Designing a minibinder against a UspA domain-containing protein

The binder covers an exposed strand edge on its target, a UspA domain-containing protein from seed plants (Spermatophyta), along with the helices and loops around it. The 65-residue minibinder pairs its second strand with that edge and lays a helix on either side.

Target sequence: MAASSSEKQVVVIGIDDSEQSTYALNWALDNFFPSPIFKLVLIHSRPTATSAVGFAGPAAEVLPIVDSDLRKIGARVLETAKQLCINKSVNDVTAEVVEGDPRNVLCDAVDKYRAAMLVVGSHGYGAIKRAVLGSVSDYCAHHAHCTVMIVKKPKIKH

Starting binder: PRTRRIPIGVPADRISREELHALLAYIIEISRRNPGIRFSILVYYEEDLDDPGFRARLDAFLRAQ

The predicted pose of the binder on its target:
């Protein structure tokens, strides 16, 4: 056996610009990373310009402008998350912005990267609810093809 | 069912970091050895249990398969 590669197990973390997502990422970094066995993949799902403005005539002329803004916002979200990783000495990070519905984007990322685990905040992607789970985290908990960890932000800081 | 999804509630303020790491290593290894077994883990805090709405939803989460 000349070289036996031991591939790290991928952890996909879904991120957005919410406090819940930021908490979940920081919690995962503090508890799993840096790691000899885990590889971190950050996924941000960005909305389509159509979904962001709604629908109708003059909106078609605005769509390229909205799309440009959404791309810039998504790039900032991803860069902020990458910087959080670097600040905690987690440098081996794959990061990707994907346009689409976060439920599909995250579950597809699990399949694409053959993730061992998906980490999400309890709420995110525009959801501010009193529920235990937002629609995205609940969907992933039932449909993702791996173990799913949902991290709830505490009401009182710990 | 051929694929089982096992729910776990973890009160983060009642579990030590060492205990958490052991749990995660264990469930990941179980899933690795048994592809039909997956876990859904909800990390919460004891103070969340003061909300009856949260308690009901946690109970429903723990019953999900």
């Amino acid at each position: 056996m000349a070289a036996s590669s031991s591939e790290k197990q991928v952890v996909v973390i879904g991120i957005d610009d919410s406090e819940q997502s930021t908490y979940a990422l920081n919690w995962a970094l503090d508890n799993f990373f840096p790691s000899p066995i885990f590889k971190l993949v950050l996924i941000h799902s960005r909305p389509t310009a159509t979904s962001a403005v709604g629908f109708a005539g003059p909106a078609a002329e605005v769509l390229p402008i909205v799309d440009s803004d959404l791309r810039k916002i998504g790039a900032r979200v991803l860069e902020t998350a990458k910087q959080l990783c670097i600040n905690k000495s987690v440098n081996d990070v794959t990061a990707e912005v994907v346009e689409g519905d976060p439920r599909n984007v995250l579950c597809d990322a699990v399949d694409k990267y053959r993730a061992a685990m998906l980490v999400v905040g309890s709420h995110g992607y525009g959801a501010i609810k009193r529920a235990v789970l937002g629609s995205v985290s609940d969907y992933c908990a039932h449909h993702a093809h791996c173990t799913v960890m949902i991290v709830k932000k505490p009401k009182i800081k710990h | 069912p051929r694929t089982r999804r096992i729910p776990i509630g973890v009160p983060a303020d009642r579990i030590s970091r060492e205990e958490l790491h052991a749990l995660l290593a264990y469930i990941i290894e179980i899933s690795r050895r048994n592809p039909g077994i997956r876990f859904s883990i909800l990390v919460y805090y004891e103070e969340d249990l003061d909300d009856p709405g949260f308690r009901a939803r946690l109970d429903a989460f723990l019953r999900a398969q």

The target's strand runs from T147 to K152, with aromatic W27 and F32 on one side and A141 and H142 on the other. All structures and binding effects described here are computed by a prediction model, not measured in a laboratory. Each design mutates the best binder so far and is compared with it.

1. What do R38→E and L42→G do in the binder's second strand? Result: the design ranks far worse, and the starting binder stays. E38 keeps arginine's contacts with target H145 and C146 and adds a hydrogen bond, but glycine gives up most of leucine's packing against target I150. Binder F39 also loses its hydrogen bond to target T147. Glycine may loosen the strand, though the charge reversal could contribute.

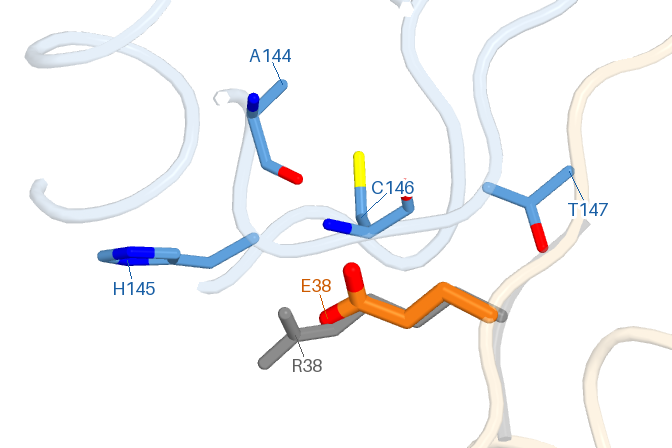
R38→E beside target H145 and C146, with the old side chain gray, the new one orange and target residues blue. These views use one predicted model apiece and draw its polar contacts as dashes; the text goes by what most predictions agree on, which may be fewer bonds.

2. How do I28→Y in the first helix and E47→M in a loop fare? Result: the ranking is about level, and neither is kept. Position 28 trades packing against target F38 for contact and a hydrogen bond with Q9, while methionine loses glutamate's bond to the target's K155 backbone. These changes may offset each other.

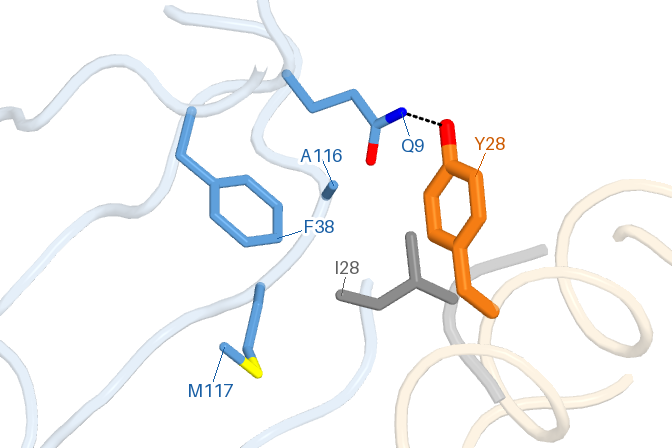
I28→Y near target Q9 and F38.

3. What about R17→N in the first helix, with V43→M and Y44→D in the second strand? Result: a large predicted loss, so all are dropped. The model cannot place this binder reliably, leaving no new contacts to interpret. Originally, R17 bonds to the target's D30 backbone, Y44 grazes K152, and V43 nestles among W27, M149 and V151, where a longer methionine may not fit.

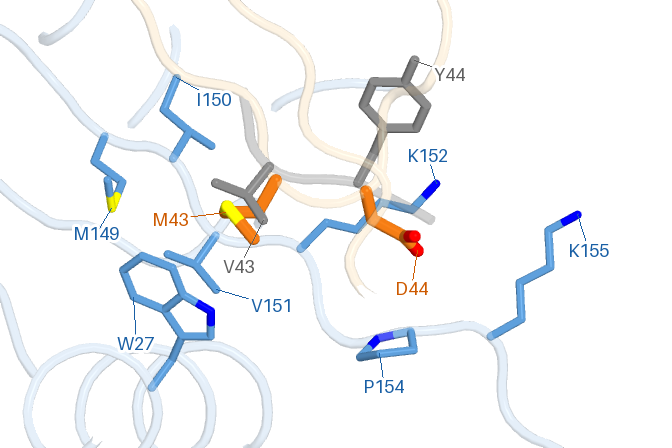
V43→M and Y44→D with target W27, M149, V151 and K152.

4. Do R38→K and F39→M change things in the second strand? Result: predicted binding is essentially unchanged, and neither carries forward. Lysine preserves the positive charge and the contacts with target H145 and C146. Methionine loses phenylalanine's packing on target T147 but retains the backbone hydrogen bonds to T147 and V148.

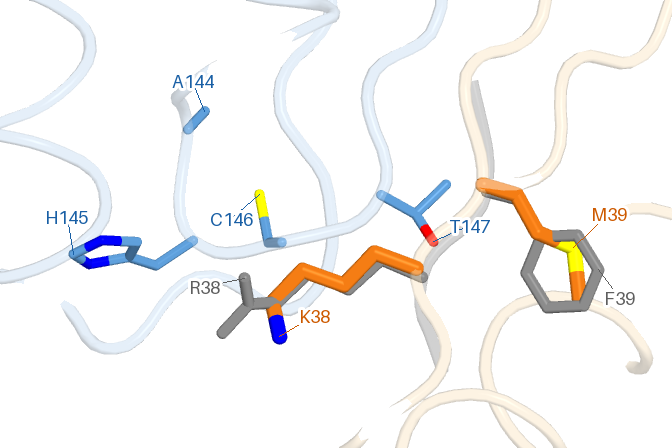
R38→K and F39→M beside target H145, C146 and T147.

5. What follows from S40→F and I41→Y, midway along that strand? Result: the pair is predicted to impair binding and is discarded. Phenylalanine rests against target A141 but cannot replace serine's hydrogen bond to it, and binder R5 loses its bond to target C146. Y41 keeps isoleucine's strand pairing and contact with target M149. The added bulk may crowd the interface.

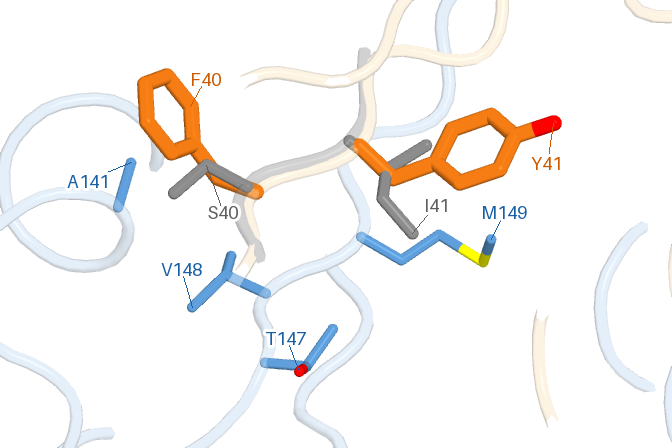
S40→F and I41→Y with target A141 and M149.

6. How does the binder's loop take E47→Q and D48→P? Result: this design ranks worse and is set aside. Glutamine loses the hydrogen bond to the target's K155 backbone, and proline gives up the salt bridge to K152. Acidic residues plausibly suit this lysine-rich stretch, although proline may also distort the loop.

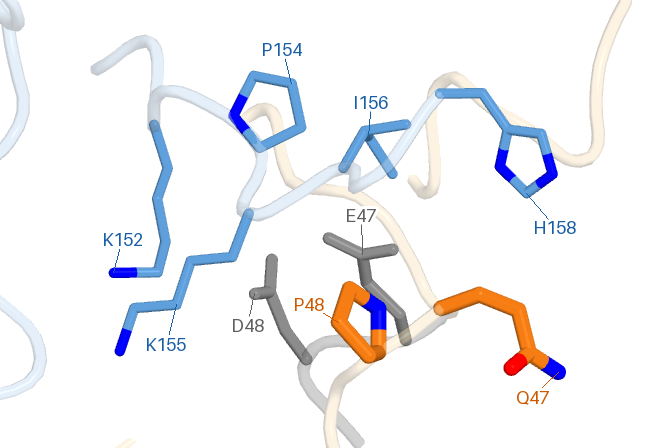
E47→Q and D48→P near target K152 and K155.

7. What does L24→T do in the first helix? Result: a predicted gain, making this the best design so far. Position 24 still touches target F32 but shifts from M149 to M117, and binder H21 now reaches F32 too. A shorter side chain may let the helix settle more comfortably.

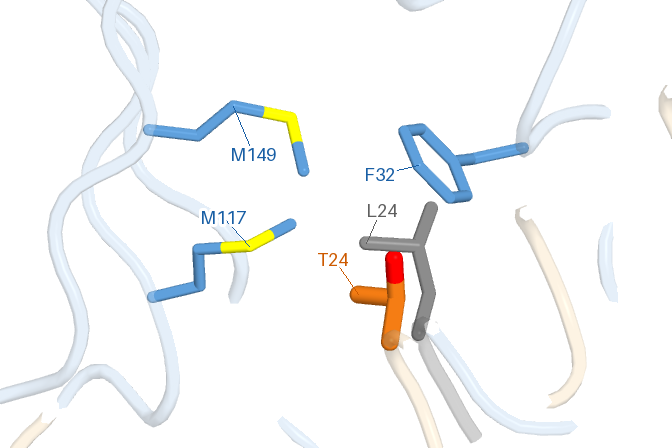
L24→T among target F32, M117 and M149.

8. And L20→F, one helical turn away? Result: it ranks far worse, so leucine stays. Leucine lies against target W27, N31 and F32; phenylalanine keeps the aromatic neighbors but exchanges N31 for M149. Since the site remains hydrophobic, the likely problem is the larger, rigid ring's shape.

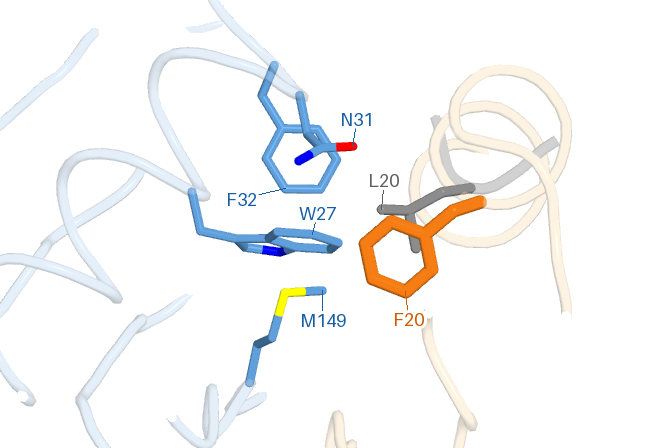
L20→F among target W27, N31, F32 and M149.

9. Does F39→L matter in the second strand? Result: it is predicted to impair binding, and F39 stays. Both residues pair with the target's V148 backbone, and binder S31 even regains a hydrogen bond to target T147. The contacts do not explain this loss.

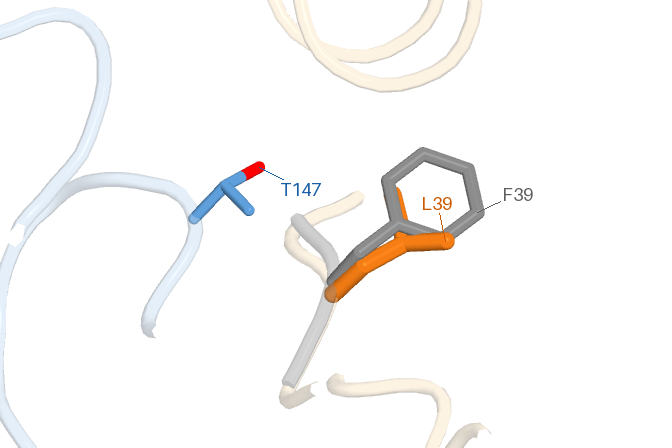
F39→L beside target T147.

10. What happens when L20→D joins the strand mutations R38→T and F39→I? Result: the predicted loss is large, and none is kept. Aspartate largely abandons leucine's contacts with target W27, N31 and F32. T38 keeps target C146 but loses H145, while I39 preserves the backbone pairing. A charge facing the aromatic patch is a likely culprit, though its effect is not isolated.

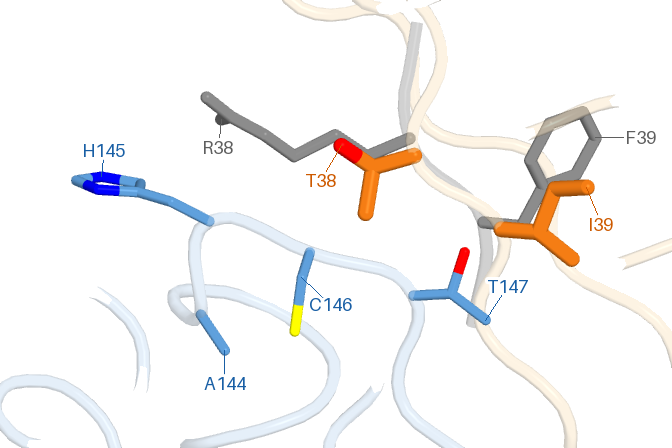
R38→T and F39→I with target H145, C146 and T147.

11. How do L20→V and I28→N combine with R57→K in the second helix? Result: they rank far worse and are dropped. Valine loses target N31, asparagine gives up isoleucine's packing against F38, A116 and M117, and lysine touches V132 without arginine's hydrogen bond. Thinner hydrophobic packing along the first helix may be responsible.

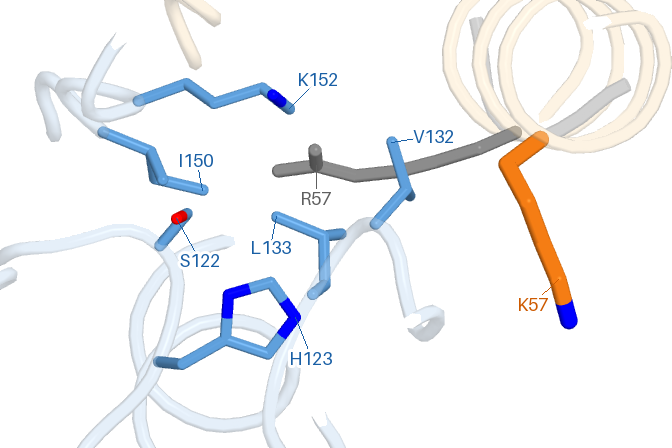
R57→K near target V132 and L133.

12. What comes of T24→V and R57→Y, plus E46→R in the loop? Result: the trio is predicted to improve binding and becomes the best design so far. Valine keeps threonine's contacts with target F32 and M117, offering these nonpolar neighbors a methyl in place of a hydroxyl. Tyrosine loses the hydrogen bond to target V132 but covers both V132 and L133. Position 46 makes no lasting target contact either way. Better hydrophobic matching is plausible, but no single mutation can claim the credit.

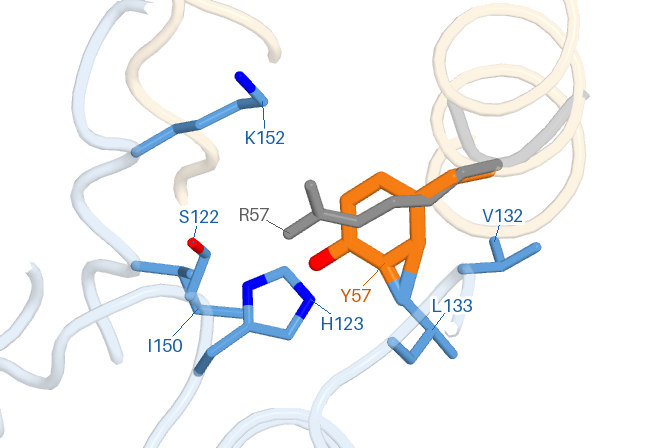
R57→Y near target V132 and L133.

13. Where do the loop mutation A12→S, R17→Y and S40→M land? Result: a large predicted loss, so none carries forward. S12 gains a hydrogen bond to target W27, but Y17 and M40 replace bonds to the target's D30 and A141 backbones with packing alone. Binder R5 shifts its contacts, and L20 loses target F32. Bulk at position 40 may again be disruptive.

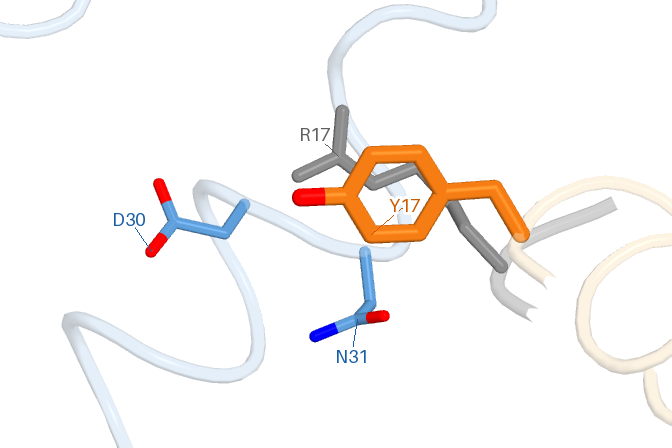
R17→Y beside target D30 and N31.

14. What is the effect of I27→A in the first helix and F54→T in the second? Result: the design ranks better, and both are kept. Position 27 still only grazes target T147, and position 54 still meets K152. Elsewhere, binder R17 and H21 gain hydrogen bonds to the target's N31 backbone, while D48 trades its K152 salt bridge for contact with P154. The benefit may therefore be indirect.

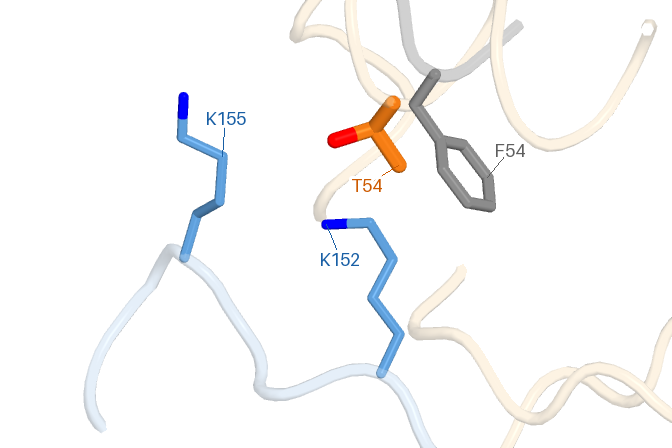
F54→T near target K152 and K155.

15. What if H21→Q in the first helix accompanies the reversal T54→F? Result: the ranking hardly moves, so design 14 stays. Glutamine reproduces histidine's contacts with target N31 and F32. Phenylalanine adds target V132, and binder D48 recovers its salt bridge. This suggests that threonine is not essential at position 54.

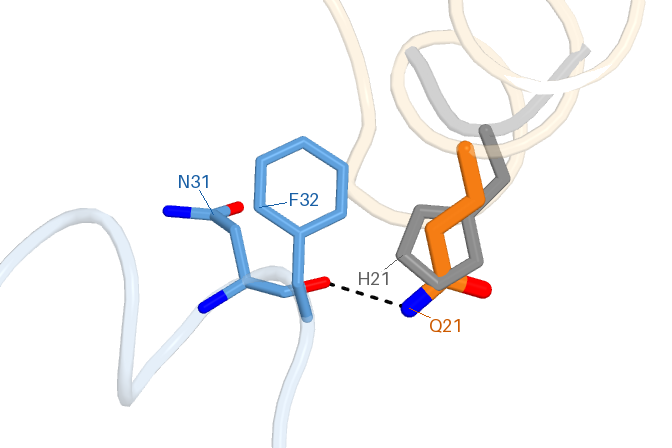
H21→Q beside target N31 and F32.

16. How do R5→L in the first strand and Y57→K compare? Result: there is no clear predicted gain or loss, and neither is adopted. Leucine keeps target H142 but loses arginine's hydrogen bonds to the A141, A144 and C146 backbones. Position 57 leaves target K152 for R130 and V132 and bonds to the K129 backbone, which may compensate.

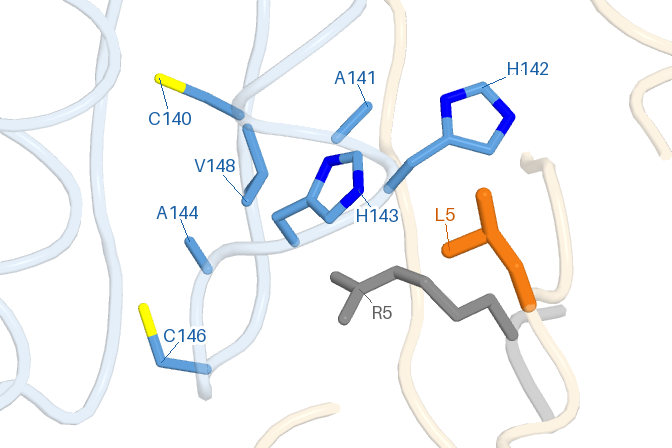
R5→L near target A141, H142, A144 and C146.

17. What do S40→A and the loop mutation Y45→N change? Result: predicted binding holds steady, and the best design so far stands. Alanine loses the hydrogen bond to target A141, while asparagine keeps P154 but loses tyrosine's bond and packing with Y23. Those interactions appear dispensable here.

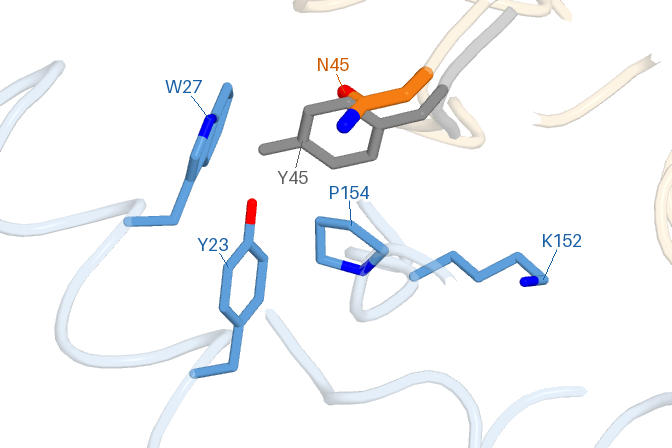
Y45→N near target Y23 and P154.

Design 14 is the best overall. It carries L24→V, I27→A, E46→R, F54→T and R57→Y, ranks far better than the start, and has a confidently predicted interface.

Final binder: PRTRRIPIGVPADRISREELHALVAYAIEISRRNPGIRFSILVYYREDLDDPGTRAYLDAFLRAQ

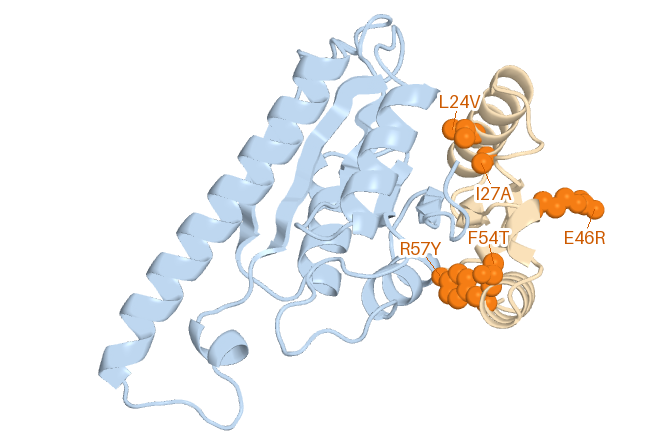
The final complex, with the target pale blue, the binder pale orange and side chains that differ from the start as orange spheres.

So what does this target want? The predictions favor a binder strand whose F39, I41 and V43 pair with the target's V148, I150 and K152 backbones, while hydrophobic side chains at 41 to 43 cover target M149 through V151. Binder position 40 seems best kept small, as serine or alanine. Position 38 accepts arginine or lysine, and 39 prefers phenylalanine to leucine.

On the binder's first helix, the predictions favor leucine at 20 against target W27 and F32, compact valine or threonine at 24, and a sizeable, mostly nonpolar residue at 28. Hydrogen bond donors at 17 and 21 meet the target's D30 and N31 backbones, while the acidic loop residues E47, D48 and D51 face its lysine-rich tail.

The clearest mutation to avoid is L20→F. On the less direct evidence of combined mutations, the predictions also disfavor aspartate or valine at 20, bulk at 40, glycine at 42, and replacing E47 and D48 together.